The target was an XRE family transcriptional regulator from Campylobacter, possibly a single domain of it.

Target sequence: MQSFKWQISKRLKQAMRERDIDNLTLVRRTDELYSRSHPGHDEDMRAEVYTVLDEYAPNVDIEIFDLVCKILDVKIELGKDA

Starting antibody Fv, numbered sequentially along each chain: VH: DVQLQESGPSLVKPSQTLSLTCSVTGDFNDDDDLSWIRKFPGNRLEYMGFVDDEGDAYYNPSLKSRISITRDTSKNQYYLDLNSVTTEDTATYYCANGGLEYWGQGTLVTVSA VL: DIVLTQSPATLSVTPGNSVSLSCRASQSIDLLLHWYQQKSHESPRLLIKYAVKRMSGIPSRFSGSGSGTDFTLSINSVETEDFGMYFCQQSLPEIKTFGGGTKLEIK

Here is the predicted structure of the unmutated complex.
């Protein structure tokens, strides 16, 4: 059984390959977007982005996750009850 | 819950092949990699290699000519073969997932004449 | 090859005191440094990923810091269950390596 975190992390890494975006570029762009709504923040954006990408990492920051999805043009849609 | 368990002989003679099985039960992700790690006497850890979900294996260069890591998808079992062992291969052998988050209990293998 | 050097090899501490364990990489590994604990007769337990991210269920007295080549694991107010071996591990290339370990023992 694959968790949602496992599946989405794999999809995000695939999107990085498709768009030729490396880890450093993703971190920089995420930090730029995050800083717009959090001036003067002291978050370690590398650790946060690596956590989003890592299938095994817990405790993902949902706002940073959302930013990474936007940068990589990965759309997350909620399904309906069957 | 995920459980990994190593099995195989506890004693192997020099020049023989060390063969171990990792059996996986529970909610193990079948897209995950499976890694083998060993711990020598004196507490030194060595990453041996892994096999991915497509069955492709990747090995520590120090072992490359002697090691084989394989999987049997129908049995949820993974295998380590280490050829031409010497007493320097005496260690506790662990299997773990790709991220080294889940580890087996470890099995001590002694290589002795 | 990336070599991880841990110091000290052995660290003796009285419970309640705080300690810091060092891991140094032979070249920059960014934040791709992870910390494990291994007690006698147990398997390694992942404490911290990416130098700073504490795993779920790990007590808050454990914290990590550093990037590049110099990394530290800090244990604030050591408890008796914390004694054992501590290893750093890097994941920059797919073939991982471990440091030589630090033994944390009761003073």
């Amino acid at each position: 059984m694959q968790s949602f975190k496992w599946q989405i992390s794999k999809r995000l890494k695939q999107a990085m390959r498709e768009r030729d975006i490396d880890n450093l570029t993703l971190v920089r762009r995420t930090d730029e977007l995050y800083s717009r709504s959090h001036p003067g923040h002291d978050e370690d954006m590398r650790a946060e982005v690596y956590t989003v990408l890592d299938e095994y990492a817990p405790n993902v920051d949902i706002e940073i996750f959302d930013l990474v999805c936007k940068i990589l043009d990965v759309k997350i849609e909620l399904g309906k009850d069957a | 819950d995920v459980q990994l368990q190593e099995s195989g002989p506890s004693l192997v003679k020099p020049s023989q092949t060390l063969s171990l099985t990792c059996s996986v039960t529970g909610d193990f992700n079948d897209d995950d990699d499976l890694s083998w790690i060993r711990k020598f006497p004196g507490n030194r850890l060595e990453y041996m290699g892994f096999v991915d979900d497509e069955g492709d294996a990747y090995y520590n260069p120090s072992l490359k000519s002697r090691i084989s890591i394989t999987r049997d998808t129908s049995k949820n079992q993974y295998y380590l073969d280490l050829n031409s062992v010497t007493t320097e291969d005496t260690a506790t052998y662990y299997c773990a997932n790709g991220g080294l988050e889940y580890w087996g209990q470890g099995t001590l293998v002694t290589v002795s004449a | 090859d990336i070599v991880l050097t841990q110091s000290p090899a052995t660290l003796s501490v009285t419970p309640g005191n705080s300690v810091s364990l060092s891991c140094r990489a032979s070249q920059s590994i960014d934040l791709l440094l992870h910390w494990y604990q291994q007690k006698s007769h147990e398997s390694p337990r992942l404490l911290i990923k990416y130098a700073v991210k504490r795993m779920s269920g790990i007590p808050s007295r454990f914290s990590g810091s550093g990037s590049g080549t110099d990394f530290t694991l800090s244990i604030n107010s050591v408890e008796t269950e914390d004694f054992g071996m501590y290893f750093c591990q890097q994941s920059l290339p797919e073939i991982k390596t471990f440091g030589g370990g630090t033994k944390l023992e009761i003073k």

All structures were modeled, and every effect on binding is a prediction rather than a measurement.

Light-chain E94I, in CDR-L3, was predicted to be deleterious. The glutamate had made no steady contact with the target, so no lost interaction explained why the variant could not be placed with confidence. The starting design remained the reference.

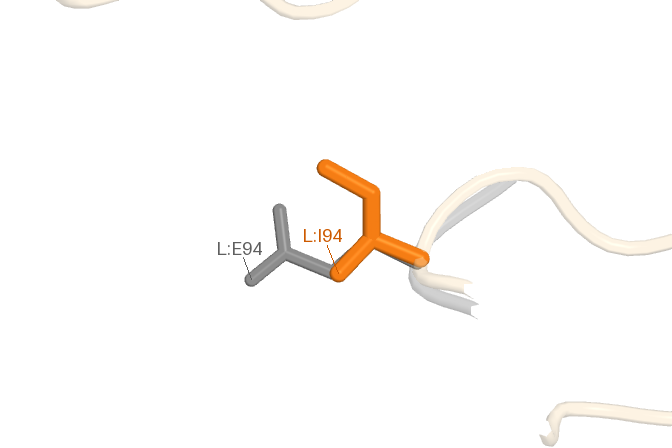
Light-chain E94I on the reference pose, with no target residue close enough to draw; close-ups show old side chains in gray, new ones in orange and target residues in blue. In every panel, a dashed line is a polar contact in that particular model; the text follows the consensus of the predictions, so the two can differ.

Heavy-chain D30T with light-chain M55L and K96P was predicted to boost binding. In CDR-L2, the methionine had rested against target P58, whereas the leucine only grazed target N59. The other positions made no steady contact before or after, leaving the gain unexplained. This variant became the reference.

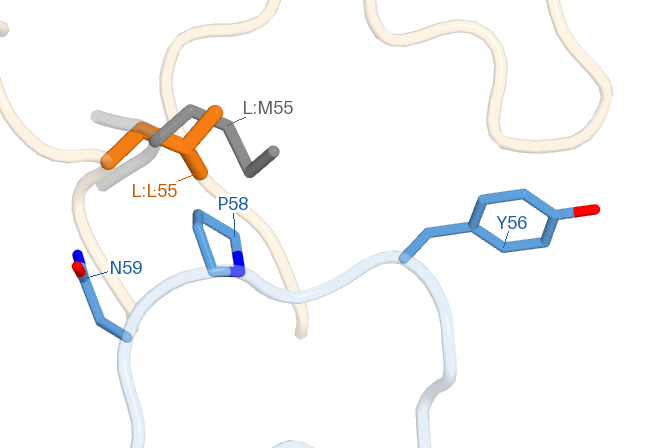
Light-chain M55L near target Y56, P58 and N59.

With heavy-chain N29I and light-chain L31W and L32E, computed binding went down sharply, and no reliable pose emerged. Light-chain L31, in CDR-L1, had nestled against target R46, A47 and Y50, while the other replaced residues made only glancing contacts. Tryptophan may have been too bulky for this helical surface, although its effect was not isolated.

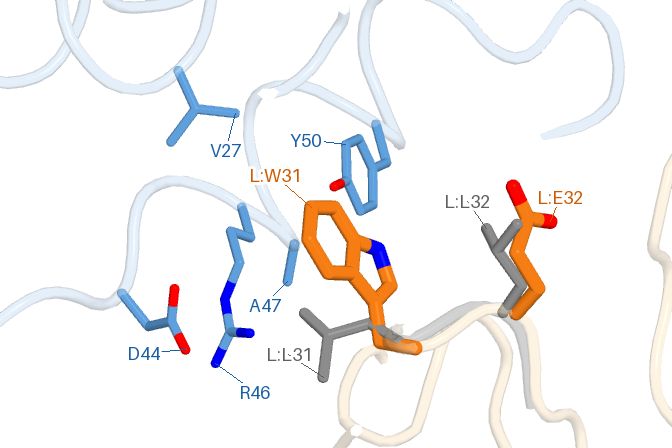
Light-chain L31W and L32E on the reference pose, near target R46, A47 and Y50.

Heavy-chain D31Y with light-chain L31V and L32N was predicted to be strongly deleterious. The model could not settle on a pose. Tyrosine replaced a CDR-H1 aspartate hydrogen-bonded to target Q2, and the shorter valine may not have reached the surface that leucine had covered.

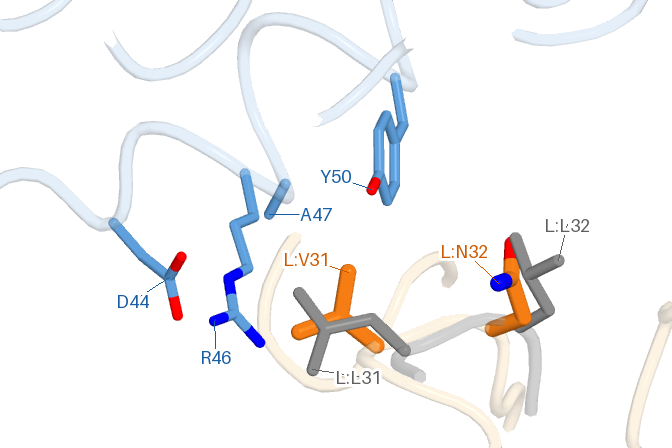
Light-chain L31V and L32N near target R46, A47 and Y50.

Combining heavy-chain G99A with light-chain L31Y and S56G was predicted to diminish binding greatly, and left the placement uncertain. The glycine had brushed target Y56, and the serine target N59. Either an aromatic ring in place of the closely fitted leucine or an added methyl group in CDR-H3 could have disturbed the fit.

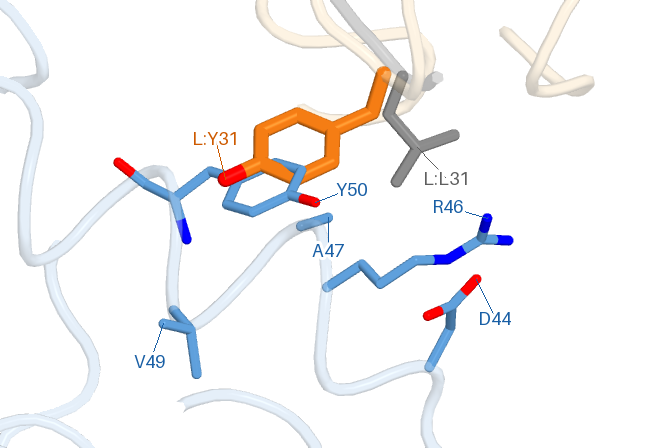
Light-chain L31Y on the reference pose, near target R46, A47 and Y50.

Heavy-chain G99T alone sent computed binding far down. No dependable pose remained, although the glycine had only skimmed target Y56. This suggested that the position had little room for a side chain, or that CDR-H3 needed a backbone conformation favored by glycine.

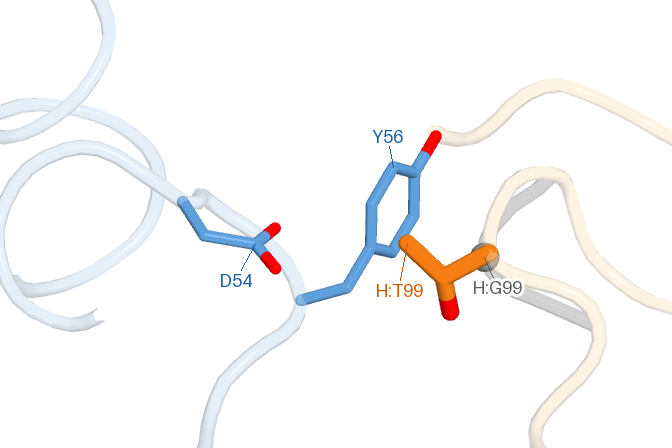
Heavy-chain G99T on the reference pose, near target D54 and Y56.

Heavy-chain G98L and G99S with light-chain L55G were predicted to be highly deleterious, and the complex could not be modeled confidently. Both glycines had lain at the edge of target Y56, while the leucine had just reached target N59. The result was consistent with a need for glycine in this part of CDR-H3.

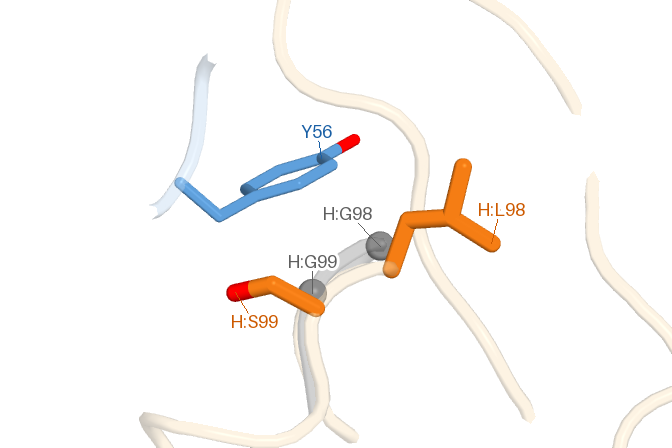
Heavy-chain G98L and G99S on the reference pose, near target Y56.

For heavy-chain D32K and E101L with light-chain L31H, computed binding fell steeply, with no trustworthy pose. Heavy-chain D32 had lain against target W6 and Y56 and hydrogen-bonded to the latter, probably accepting from its hydroxyl, a role lysine cannot fill. Heavy-chain E101 had also contacted target Y56, and histidine put a polar ring at the leucine site, so the cause remained ambiguous.

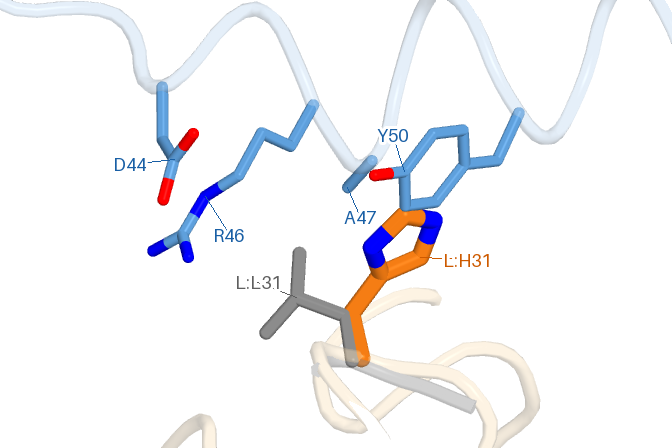
Light-chain L31H on the reference pose, near target R46, A47 and Y50.

Heavy-chain D31S with light-chain K49D and Y50E was predicted to diminish binding severely. Light-chain K49, a framework residue, had formed a salt bridge with target D54, and light-chain Y50 had hydrogen-bonded to that aspartate while lying against target Y50. Acidic replacements probably repelled target D54, and the bond to target Q2 was also put at risk. The pose became uncertain.

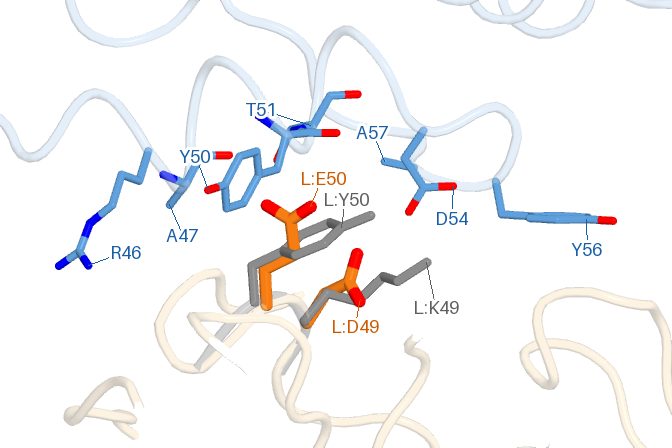
Light-chain K49D and Y50E on the reference pose, near target Y50, T51 and D54.

A large drop in computed binding followed heavy-chain D32P with light-chain D30S and L31E. No convincing pose was found. Light-chain D30 had formed a salt bridge with target R46 and a hydrogen bond to target Y50. Serine lacked its charge, glutamate made the neighboring nonpolar site acidic, and proline offered no side-chain hydrogen bond to target Y56.

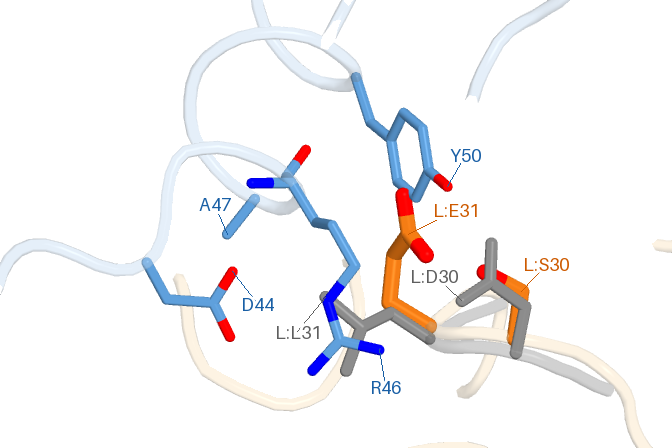
Light-chain D30S and L31E on the reference pose, near target R46, A47 and Y50.

Light-chain D30M, L31Q and Y50R together were predicted to be very deleterious, and the variant lacked a well-defined pose. All the replaced residues had touched target Y50. Methionine could not pair with the charge of target R46, and although arginine might have paired with target D54, it may have been a poor substitute for the tyrosine ring.

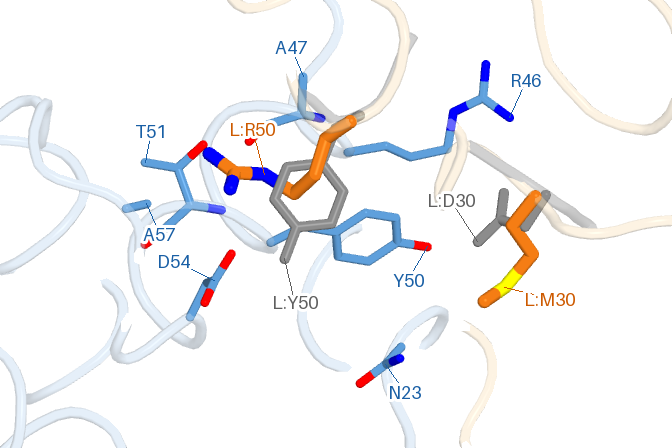
Light-chain D30M and Y50R on the reference pose, near target R46, Y50 and D54.

Heavy-chain N29G and D33H with light-chain P93G lowered computed binding considerably. The histidine gained a hydrogen bond to target W6, and heavy-chain D53 reached target M1 and Q2. However, heavy-chain position 29 lost its light contacts, and the hydrogen bonds from heavy-chain D31 and D32 to target Q2 and Y56, respectively, disappeared. The new contacts apparently did not compensate.

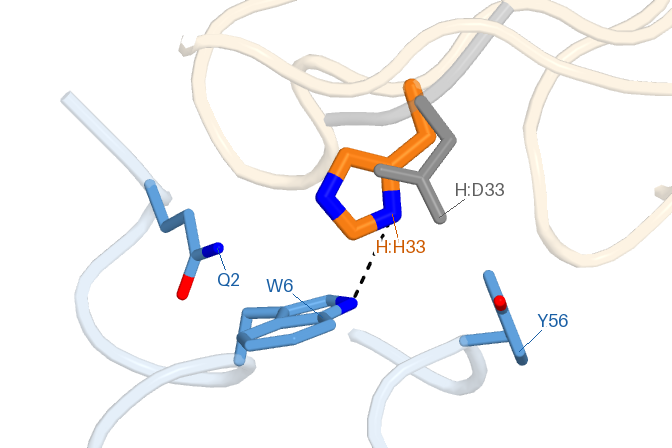
Heavy-chain D33H near target Q2, W6 and Y56, with the reference laid onto the new pose.

Heavy-chain N29S and E101A with light-chain R54K were predicted to diminish binding. The serine hydrogen-bonded to target Q2, but heavy-chain D31 lost its own bond to that residue. Alanine gave up the glutamate's contact with target Y56, and light-chain position 54 stayed clear of the target.

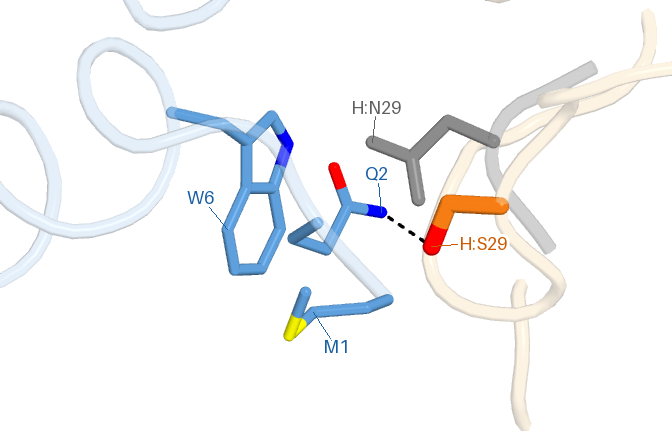
Heavy-chain N29S near target M1, Q2 and W6.

Computed binding went up with heavy-chain E101L and light-chain P93G and E94I. The leucine did not retain steady contact with target Y56, and neither CDR-L3 position engaged the target, so the contacts offered no explanation. Each substitution had appeared in a less favorable variant, light-chain E94I on its own, suggesting that context mattered. This combination became the reference.

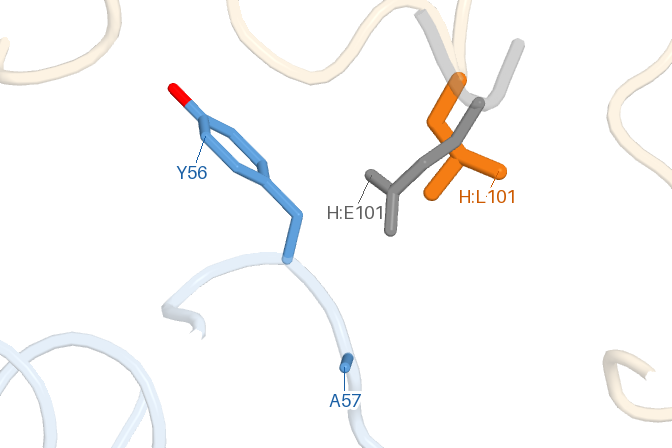
Heavy-chain E101L near target Y56 and A57.

Heavy-chain G98F with light-chain L31W and K49Q was predicted to be strongly deleterious, with an unresolved pose. Neutral glutamine could not keep the salt bridge to target D54, and the large rings may have crowded target Y56 and the surface around target A47.

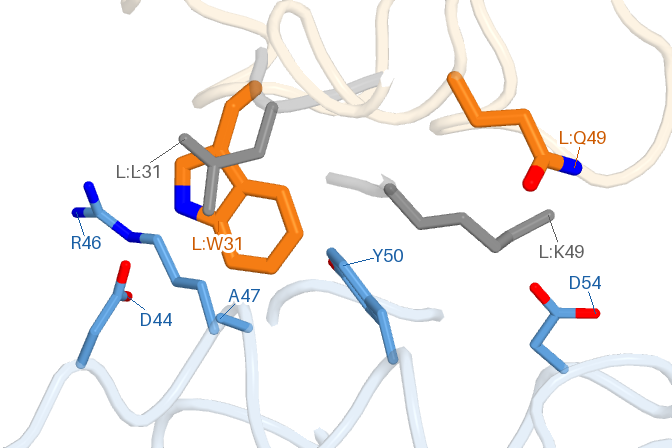
Light-chain L31W and K49Q near target R46, A47, Y50 and D54.

With heavy-chain D31S and light-chain D30W and R54Y, computed binding went down markedly, and the placement was unreliable. The arginine had only grazed target N59. The likelier costs were the aspartates, which had supplied the hydrogen bond to target Q2 and the salt bridge to target R46.

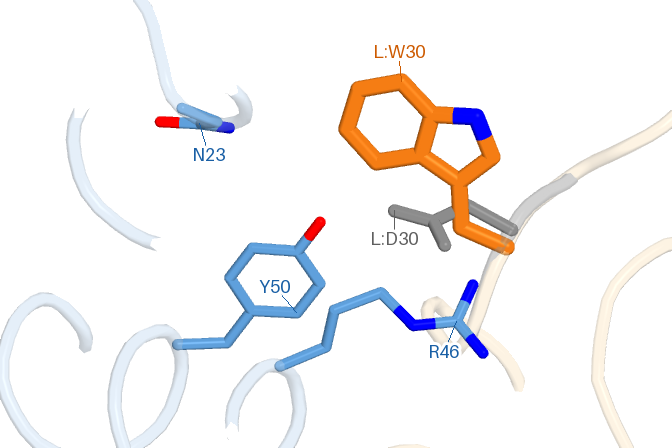
Light-chain D30W on the reference pose, near target N23, R46 and Y50.

Heavy-chain D53H, in CDR-H2, was predicted to be beneficial and was carried forward. Neither residue made steady contact with the target, so the gain was attributable to this substitution but had no evident structural cause.

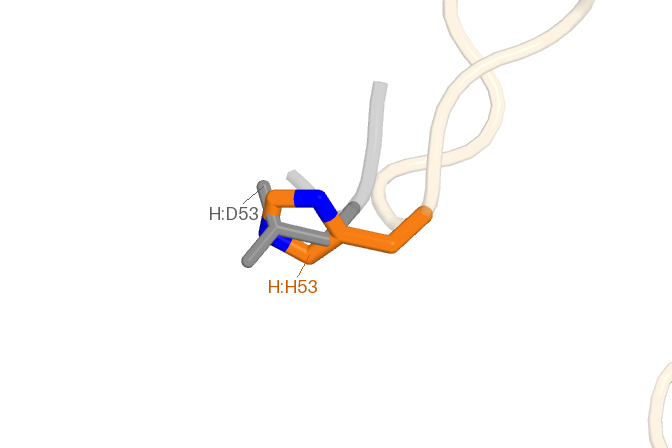
Heavy-chain D53H, with no target residue close enough to draw.

That variant was the best overall, carrying heavy-chain D30T, D53H and E101L and light-chain M55L, P93G, E94I and K96P. Its predicted binding was far better than that of the starting design, and its interface was modeled with moderate confidence.

Final sequence: VH: DVQLQESGPSLVKPSQTLSLTCSVTGDFNTDDDLSWIRKFPGNRLEYMGFVDHEGDAYYNPSLKSRISITRDTSKNQYYLDLNSVTTEDTATYYCANGGLLYWGQGTLVTVSA VL: DIVLTQSPATLSVTPGNSVSLSCRASQSIDLLLHWYQQKSHESPRLLIKYAVKRLSGIPSRFSGSGSGTDFTLSINSVETEDFGMYFCQQSLGIIPTFGGGTKLEIK

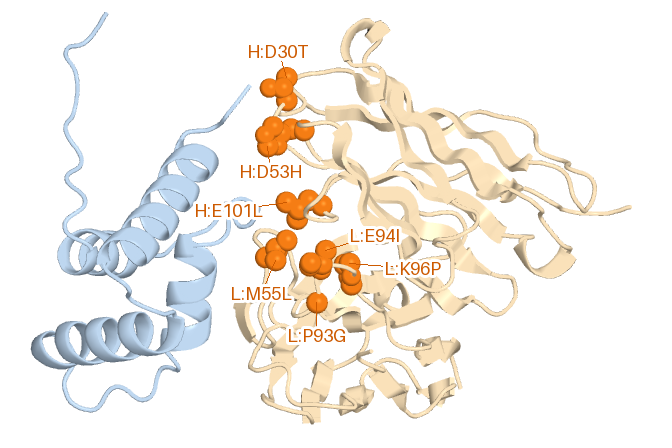
The final complex, with the target in pale blue, the binder in pale orange and the substituted side chains as orange spheres.

Overall, the predictions favored preserving the original contacts, with gains arising at or beyond their edge. On the light chain, this meant an acidic residue at 30 for target R46 and Y50, leucine at 31 against target R46, A47 and Y50, and leucine at 32 beside target Y50. It also meant complementing the target's acids: light-chain K49 and Y50 engaged target D54, and light-chain K53, which was never varied, paired with target E48.

On the heavy chain, the favored arrangement had N29 against target Q2 and W6, and short hydrogen-bonding aspartates at 31 and 32 for target Q2 and Y56. Glycines at 98 and 99 were retained, and L101 lay against target Y56 in the final model.

The predictions argued against adding a side chain at heavy-chain 99, placing acids opposite target D54, removing the charge facing target R46, or exchanging light-chain L31 for a smaller, polar or aromatic residue. Of these, only heavy-chain G99T was tested alone; the rest were inferred from combined substitutions.